The target was a PRC-barrel domain protein, with the sequence: MNAVEPVGLVRLDDTDLVLARSEDDVRGVTVTDSGGEEIGKVSSLFVDAEERRVRLVEVASGGLLGLGKEHRLIPVDAIVDVTEEKVVVGRTRDEIAEAPGYDPDLKEAQPPQYYDELYGYYGMSPFWSAGYRSPNYPFR

The starting design was an antibody Fv: VH: QVQLVQSGAEVKKPGASVKVSCKAFGYTFTSGGIHWVRQAPGQGLEWVGWIRPANGNTNYAQKFQGRVTMTRDTSISTAYMELSRLRSDDTAVYYCARLSSDNPESTIWGQGTMVTVSS VL: DIQMTQSPSSVSASVGDRVTIACRASESISSKLNWYQQRPGKAPQLLIYAASSLASGVPSRFSGSGSGTDFTLTINSLQPEDFATYYCQQDYSSSRTFGGGTKLEIK

In silico complex, binder last:
Amino acid sequence: MNAVEPVGLVRLDDTDLVLARSEDDVRGVTVTDSGGEEIGKVSSLFVDAEERRVRLVEVASGGLLGLGKEHRLIPVDAIVDVTEEKVVVGRTRDEIAEAPGYDPDLKEAQPPQYYDELYGYYGMSPFWSAGYRSPNYPFR
Amino acid sequence: QVQLVQSGAEVKKPGASVKVSCKAFGYTFTSGGIHWVRQAPGQGLEWVGWIRPANGNTNYAQKFQGRVTMTRDTSISTAYMELSRLRSDDTAVYYCARLSSDNPESTIWGQGTMVTVSS
Amino acid sequence: DIQMTQSPSSVSASVGDRVTIACRASESISSKLNWYQQRPGKAPQLLIYAASSLASGVPSRFSGSGSGTDFTLTINSLQPEDFATYYCQQDYSSSRTFGGGTKLEIK
């Protein structure tokens, strides 16, 4: 229920929602960086509940990023390839490691500025902005 | 040794169900999808469906919607295909296979399971 | 589901002959087209992937071409071990639809 403030994001694991196409549900799939380095696995997806579109991918690193924070939210706009075997982020492992962190164990809503900072870090237009065009996620 | 090993042949009557197993060895079971493909005697290969072992999600060929169920048990690295309301034209060899689009050369086929449906 | 149409359904040919097999997709699949060889009683084996790339260990007498919707497998100078059934298969979508097959028989 603690939806993301700008546009009603919900964490898929906290809901009964299903994606329109089951193959788009990439939870558990390996995530790699732009150079093919594994950075973790998809632990959850953040969905725009009104449009039922995946907006963010939650990555659980299991220590692979070496930062003490085990999770990152990655805008789908930063994903360059999605296959049945992997999700590829168009940034390096180090760049992803320096992105704003996400702690799934904290029960507090992220402040609204968190999502502005996140999209700003990746250089992506926020999905709640005027004229936003969704990428073709998942690709393939 | 990377391989997929399937359960043994089955003989069934029309209207029954069959459940075929497919156990993976030598690779991380959850790293890629498991496809099911069948081949009736003297006929071509027919894609039945696919399961993503990491999360259990499936996609079935339109022809099999409503009659096929694919599941997996990640603790024993095993995928299953169950086909219900069997008819004589379901007589076929059923293969499980890893048919990777990312690395097609890593493709692996199980040995096949003959399912015979006869009255 | 993407439909794959394969022709001819059978070919009679002699050792040394050149054979061409066609495969057409119902919509563009880019170059995501594989060719398999299947011998009686055996699981299919990959010959060509990505329309034109030979799989490891496949003789150079096999070649593939095409993109989009129209694809071709060519076998130059047939050998006795080449008499088998050949299938095209798309991996553009999560489904893995196959063509109807082409049985290559000794004349």

The site centered on an acidic target loop, T83 to E85, and a second stretch, S22 to V29. Target E84 formed a salt bridge with VL R96 and a hydrogen bond with VH H35, while target E85 paired with VH R98 and VH S100. CDR-H2 held the second stretch, largely through its backbone.

Binder residues are labeled VH or VL, and unlabeled residues belong to the target. Numbering is sequential along each chain. All structures and effects described here came from computational prediction, and binding was never measured. Each variant was compared with the template, the best design up to that point.

## VH S100N

The VH S100N mutation in CDR-H3 gave much lower predicted affinity. The serine had formed a hydrogen bond with E85, and the variant could not be placed reliably on the target. Asparagine can also donate hydrogen bonds, but its longer side chain may not have fitted beside this carboxylate.

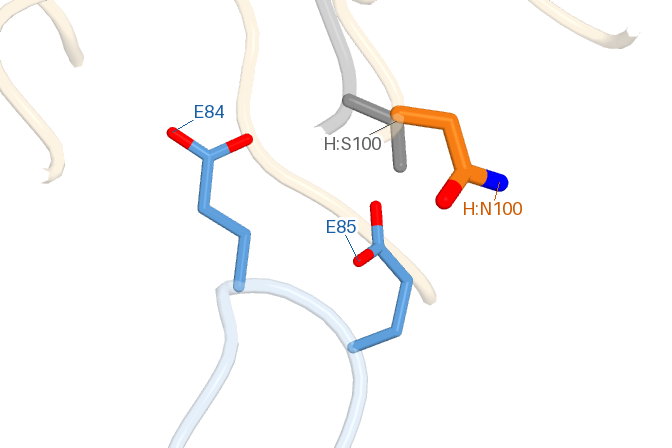
VH S100N near target E84 and E85, with the old side chain in gray, the new one in orange and target residues in blue. Each close-up shows one of several predicted models, with close polar atoms joined by dashes; a bond that most other predictions lack is treated as absent in the text.

## VH N55T

VH N55T, in CDR-H2, was predicted to be strongly deleterious. The asparagine had hydrogen-bonded to the backbone of D25 and R27, and no dependable binding geometry emerged without it. The shorter, branched threonine probably could not reproduce the reach of the amide.

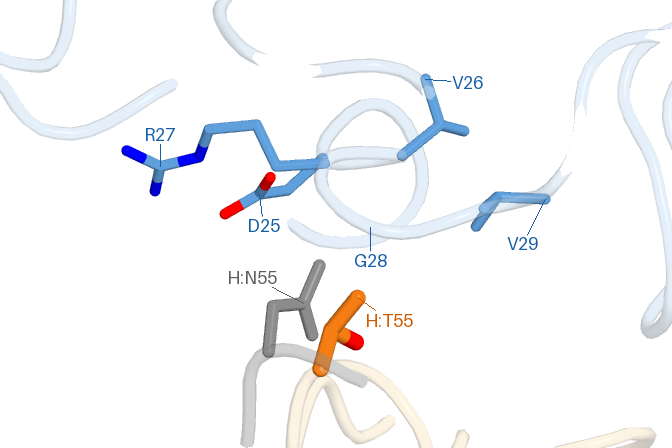
VH N55T beside target residues D25 to V29.

## VH G33M

With VH G33M in CDR-H1, computed binding went up sharply. Glycine had only grazed E84, whereas methionine packed against it. Elsewhere, VH H35 gained packing against E84 as VH R52 lost it, and hydrogen bonds appeared from VH N55 to D25 and from VH S106 to E85. The flexible, nonpolar side chain probably filled a gap beside E84 and helped settle its neighbors. This variant became the template.

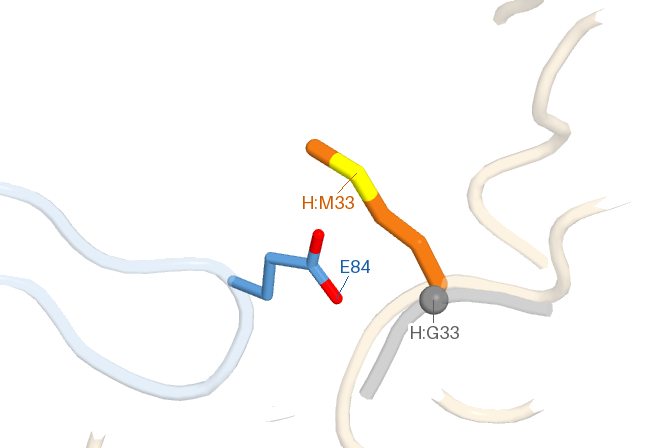
VH G33M with target E84.

## VH S31D

VH S31D left predicted binding essentially unchanged. This CDR-H1 serine had been in marginal contact with E85, and the aspartate made no consistent contact, which suggested that the added charge lay outside the acidic site. VL S94 gained a hydrogen bond and packing with E23, without a net benefit. The mutation was not retained.

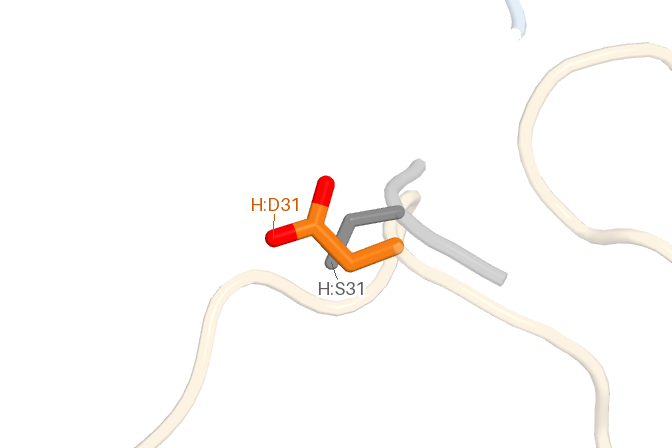
VH S31D, with no target residue close enough to be drawn.

## VH D102N

In CDR-H3, VH D102N was predicted to be neutral. The aspartate had packed against T83 and hydrogen-bonded to it, but sat near the like charge of E85. Asparagine kept only the packing, and the VH S106 hydrogen bond to E85 also disappeared. Relief of repulsion may have offset the lost bonds. The template was kept.

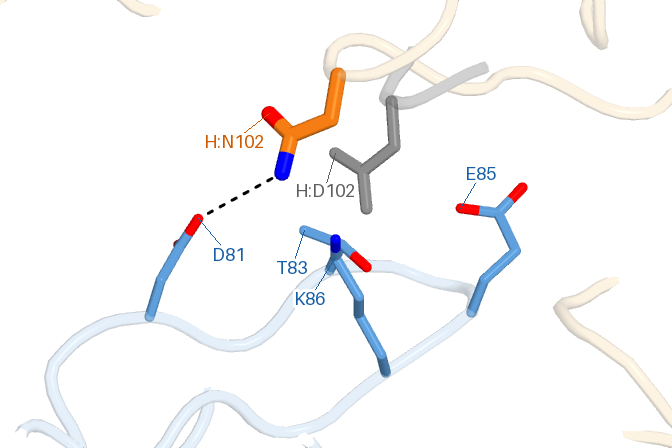
VH D102N among target D81, T83, E85 and K86.

## VH R52V

The VH R52V mutation greatly reduced predicted binding. This CDR-H2 arginine had spanned both parts of the site, resting against V29 and hydrogen-bonding to the backbone of E84. The variant had no well-defined position on the target, plausibly because valine has neither the length nor the donor groups to make that bridge.

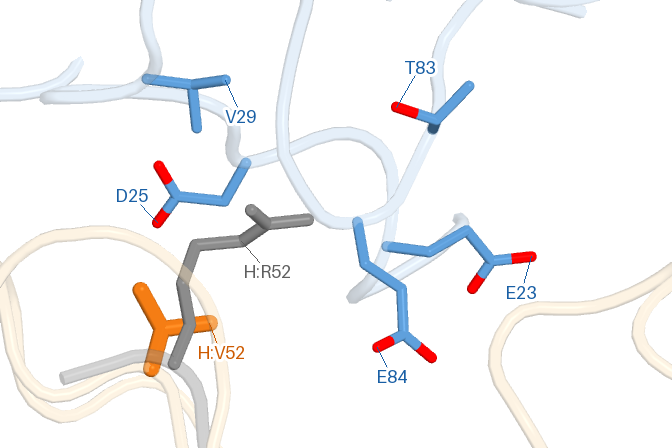
VH R52V laid onto the template's pose, with target E23, D25, V29, T83 and E84.

## VH T58H

After VH T58H, predicted affinity was about the same, and the template stood. Threonine and histidine each made only glancing contact with S22, so the side chain at this CDR-H2 position appeared to contribute little in this template.

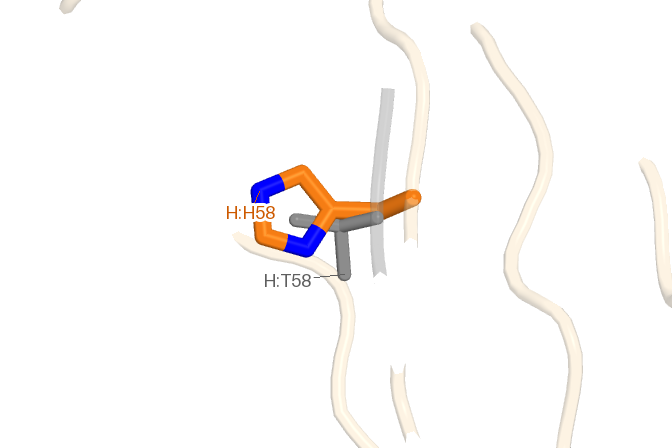
VH T58H, with no target residue near enough to be shown.

## VL R96M

VL R96M, in CDR-L3, had a large negative predicted effect. The salt bridge to E84 was lost, and methionine scarcely reached that residue. New packing of VH N57 against D25 did not compensate. E84 probably needed a positive partner here, which a long but uncharged side chain could not supply.

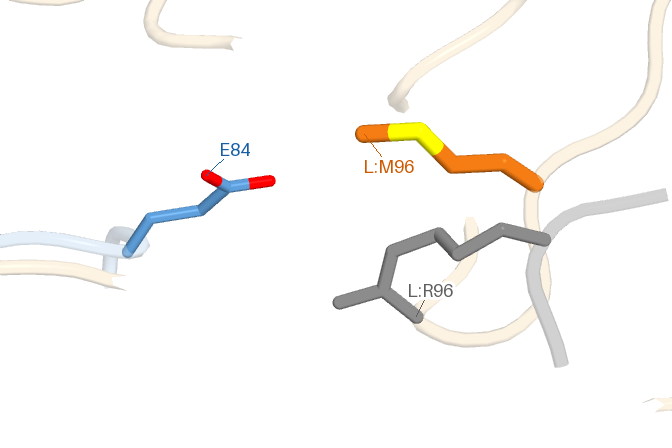
VL R96M with target E84.

## VH A54G

With VH A54G in CDR-H2, computed binding went down steeply. The alanine methyl group had rested on G28, while glycine made no lasting contact. VH H35 lost its packing against E84, and the hydrogen bonds gained earlier by VH N55 and VH S106 disappeared. New backbone hydrogen bonds from VH G32 to E84 and from VH T58 to S22 did not make up the difference. Removing the methyl group probably left a gap over G28 and may also have loosened the binder loop.

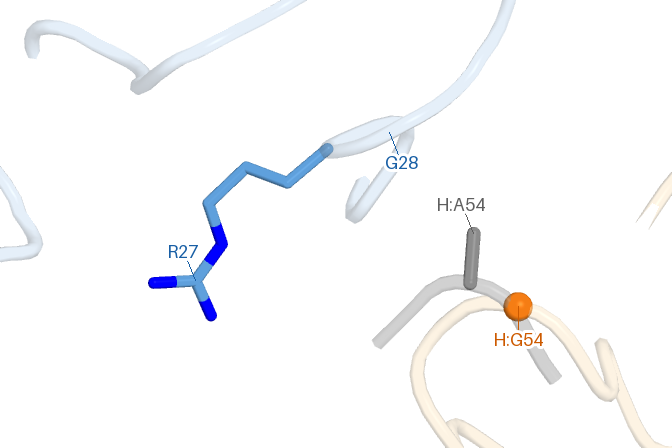
VH A54G beside target R27 and G28.

## VH R52Y

For VH R52Y, predicted affinity was far lower. The arginine contacts with V29 and the E84 backbone gave way to a complex too uncertain to interpret. Since both valine and tyrosine fared poorly, the position seemed to depend on the reach, charge or hydrogen bonding of arginine, which bulk alone did not replace.

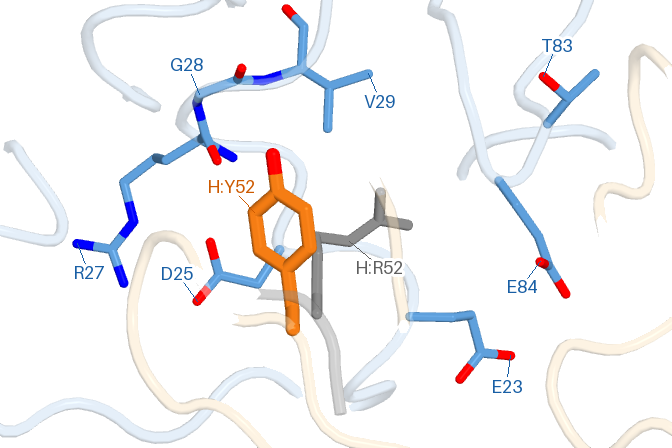
VH R52Y laid onto the template's pose, with nearby target residues including D25, V29, T83 and E84.

## VH S106T

VH S106T, in CDR-H3, had a neutral predicted effect and was not carried forward. Serine had hydrogen-bonded to E85, whereas threonine only brushed it despite keeping a hydroxyl group. The bond may have mattered little because E85 had other partners in VH R98 and VH S100.

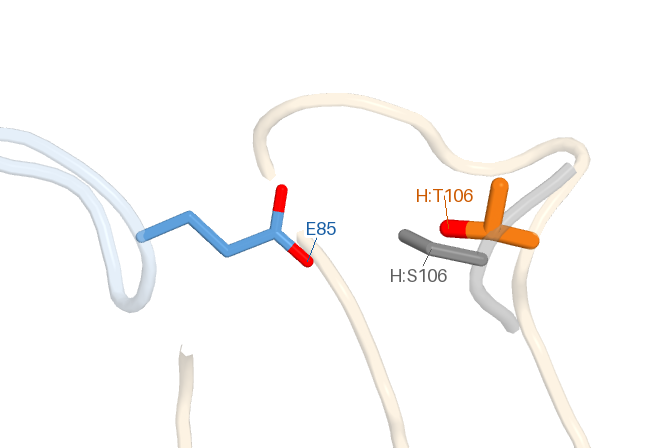
VH S106T with target E85.

## VH D102T

With VH D102T, computed binding stayed level, and the template was kept. Threonine preserved packing against T83, but both the hydrogen bond to it and the like charge near E85 were gone. VH S106 lost its bond to E85, while VH N57 gained packing against D25 and VL S94 a backbone hydrogen bond to E23. All three residues examined here packed against T83, suggesting that this contact could be made with or without a charge.

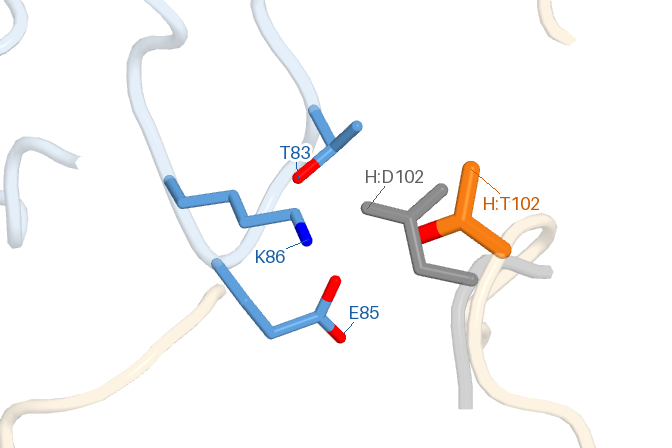
VH D102T near target T83, E85 and K86.

## VH S106A

VH S106A was predicted to be neutral and was not adopted. Alanine could not form the hydrogen bond to E85 and hardly contacted it, while VH N55 gained packing against R27. Together with the threonine variant, this indicated that the serine's bond was dispensable.

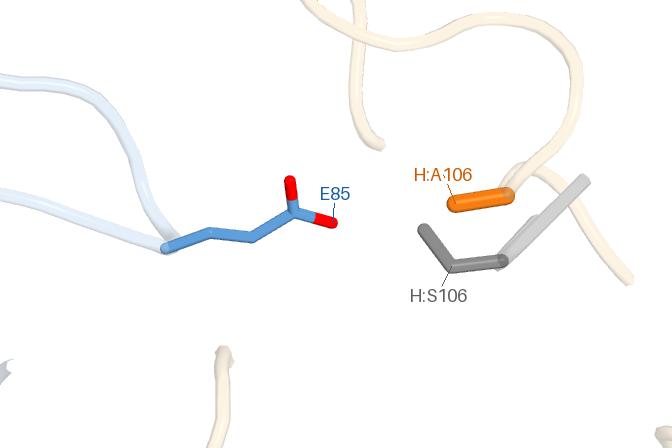
VH S106A with target E85.

## VH N57G

The VH N57G mutation in CDR-H2 improved predicted binding. Asparagine had hydrogen-bonded to the backbone of S22, in a target helix, and glycine made little contact there. However, neighboring VH T58 gained a backbone hydrogen bond to S22, and VH N55 packed against R27. The VH S106 bond to E85 was lost. The small size and flexibility of glycine may have let the loop sit more closely against the target. This variant, which also carried VH G33M, became the template.

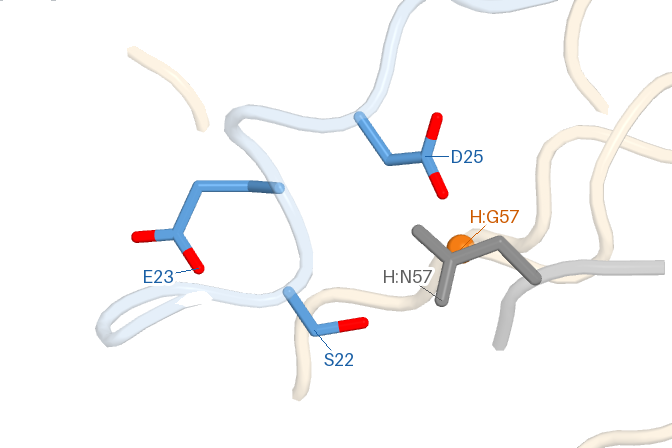
VH N57G near target S22, E23 and D25.

## VH A54V

VH A54V gave higher predicted affinity. Valine lay against G28 as alanine had, and no other contact changed, so the contacts alone did not explain the gain. The order of glycine, alanine and valine was consistent with increasing nonpolar coverage of G28, which has no side chain to shield its backbone. The mutation was added to the template.

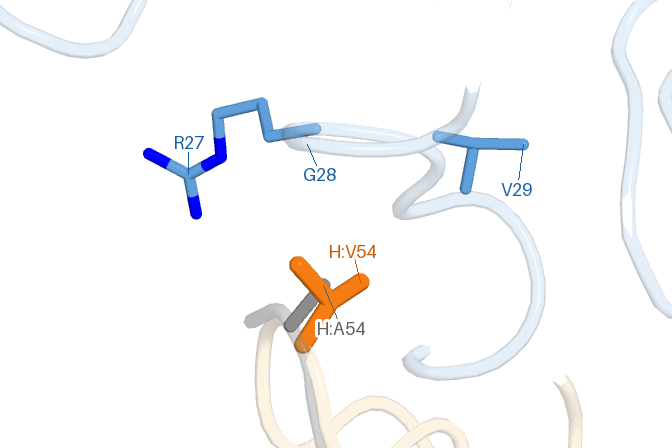
VH A54V beside target R27, G28 and V29.

## VL Y92L

With VL Y92L in CDR-L3, predicted binding was effectively unchanged. Tyrosine had both packed against R140 and hydrogen-bonded to it. Leucine kept only the packing, and VH H35 lost its packing against E84. The tyrosine hydrogen bond therefore seemed to add little, and the template was kept.

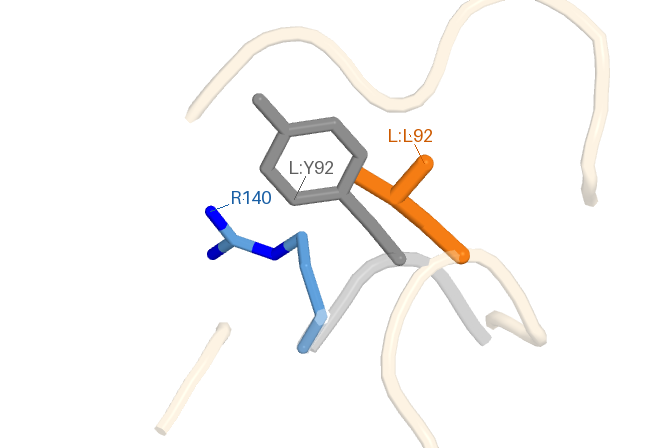
VL Y92L with target R140.

## Final design and target preferences

The best design combined VH G33M, VH A54V and VH N57G: VH: QVQLVQSGAEVKKPGASVKVSCKAFGYTFTSGMIHWVRQAPGQGLEWVGWIRPVNGGTNYAQKFQGRVTMTRDTSISTAYMELSRLRSDDTAVYYCARLSSDNPESTIWGQGTMVTVSS VL: DIQMTQSPSSVSASVGDRVTIACRASESISSKLNWYQQRPGKAPQLLIYAASSLASGVPSRFSGSGSGTDFTLTINSLQPEDFATYYCQQDYSSSRTFGGGTKLEIK

Its predicted affinity was much higher than that of the starting design, and its interface was modeled with confidence. VH M33 packed against both E84 and F139, with VH W50 and VL S94 also contacting F139. VL K32 formed a salt bridge with D81.

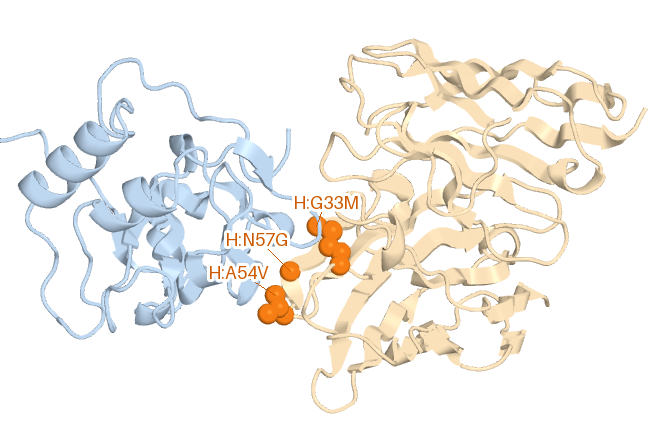
The final complex, with the target in pale blue, the binder in pale orange and the side chains that differ from the start as orange spheres.

At the acidic loop, the predictions favored charged and polar partners backed by close packing. E84 was served by arginine at VL 96, histidine at VH 35 and a space-filling methionine at VH 33. E85 was served by arginine at VH 98 and a small hydroxyl side chain at VH 100. The roles of VH H35 and VH R98 were inferred from contacts only, as neither was mutated.

Along S22 to V29, the predictions favored a CDR-H2 that fitted the target backbone: arginine at VH 52 to bridge to the acidic loop, an amide at VH 55, a compact nonpolar valine at VH 54 and glycine at VH 57. The mutations tested at VH 31, 58, 102 and 106 and at VL 92 made little difference. The changes to avoid, according to the predictions, were replacing VH R52 or VL R96, exchanging VH N55 for threonine, enlarging VH S100 to asparagine and removing the side chain at VH 54.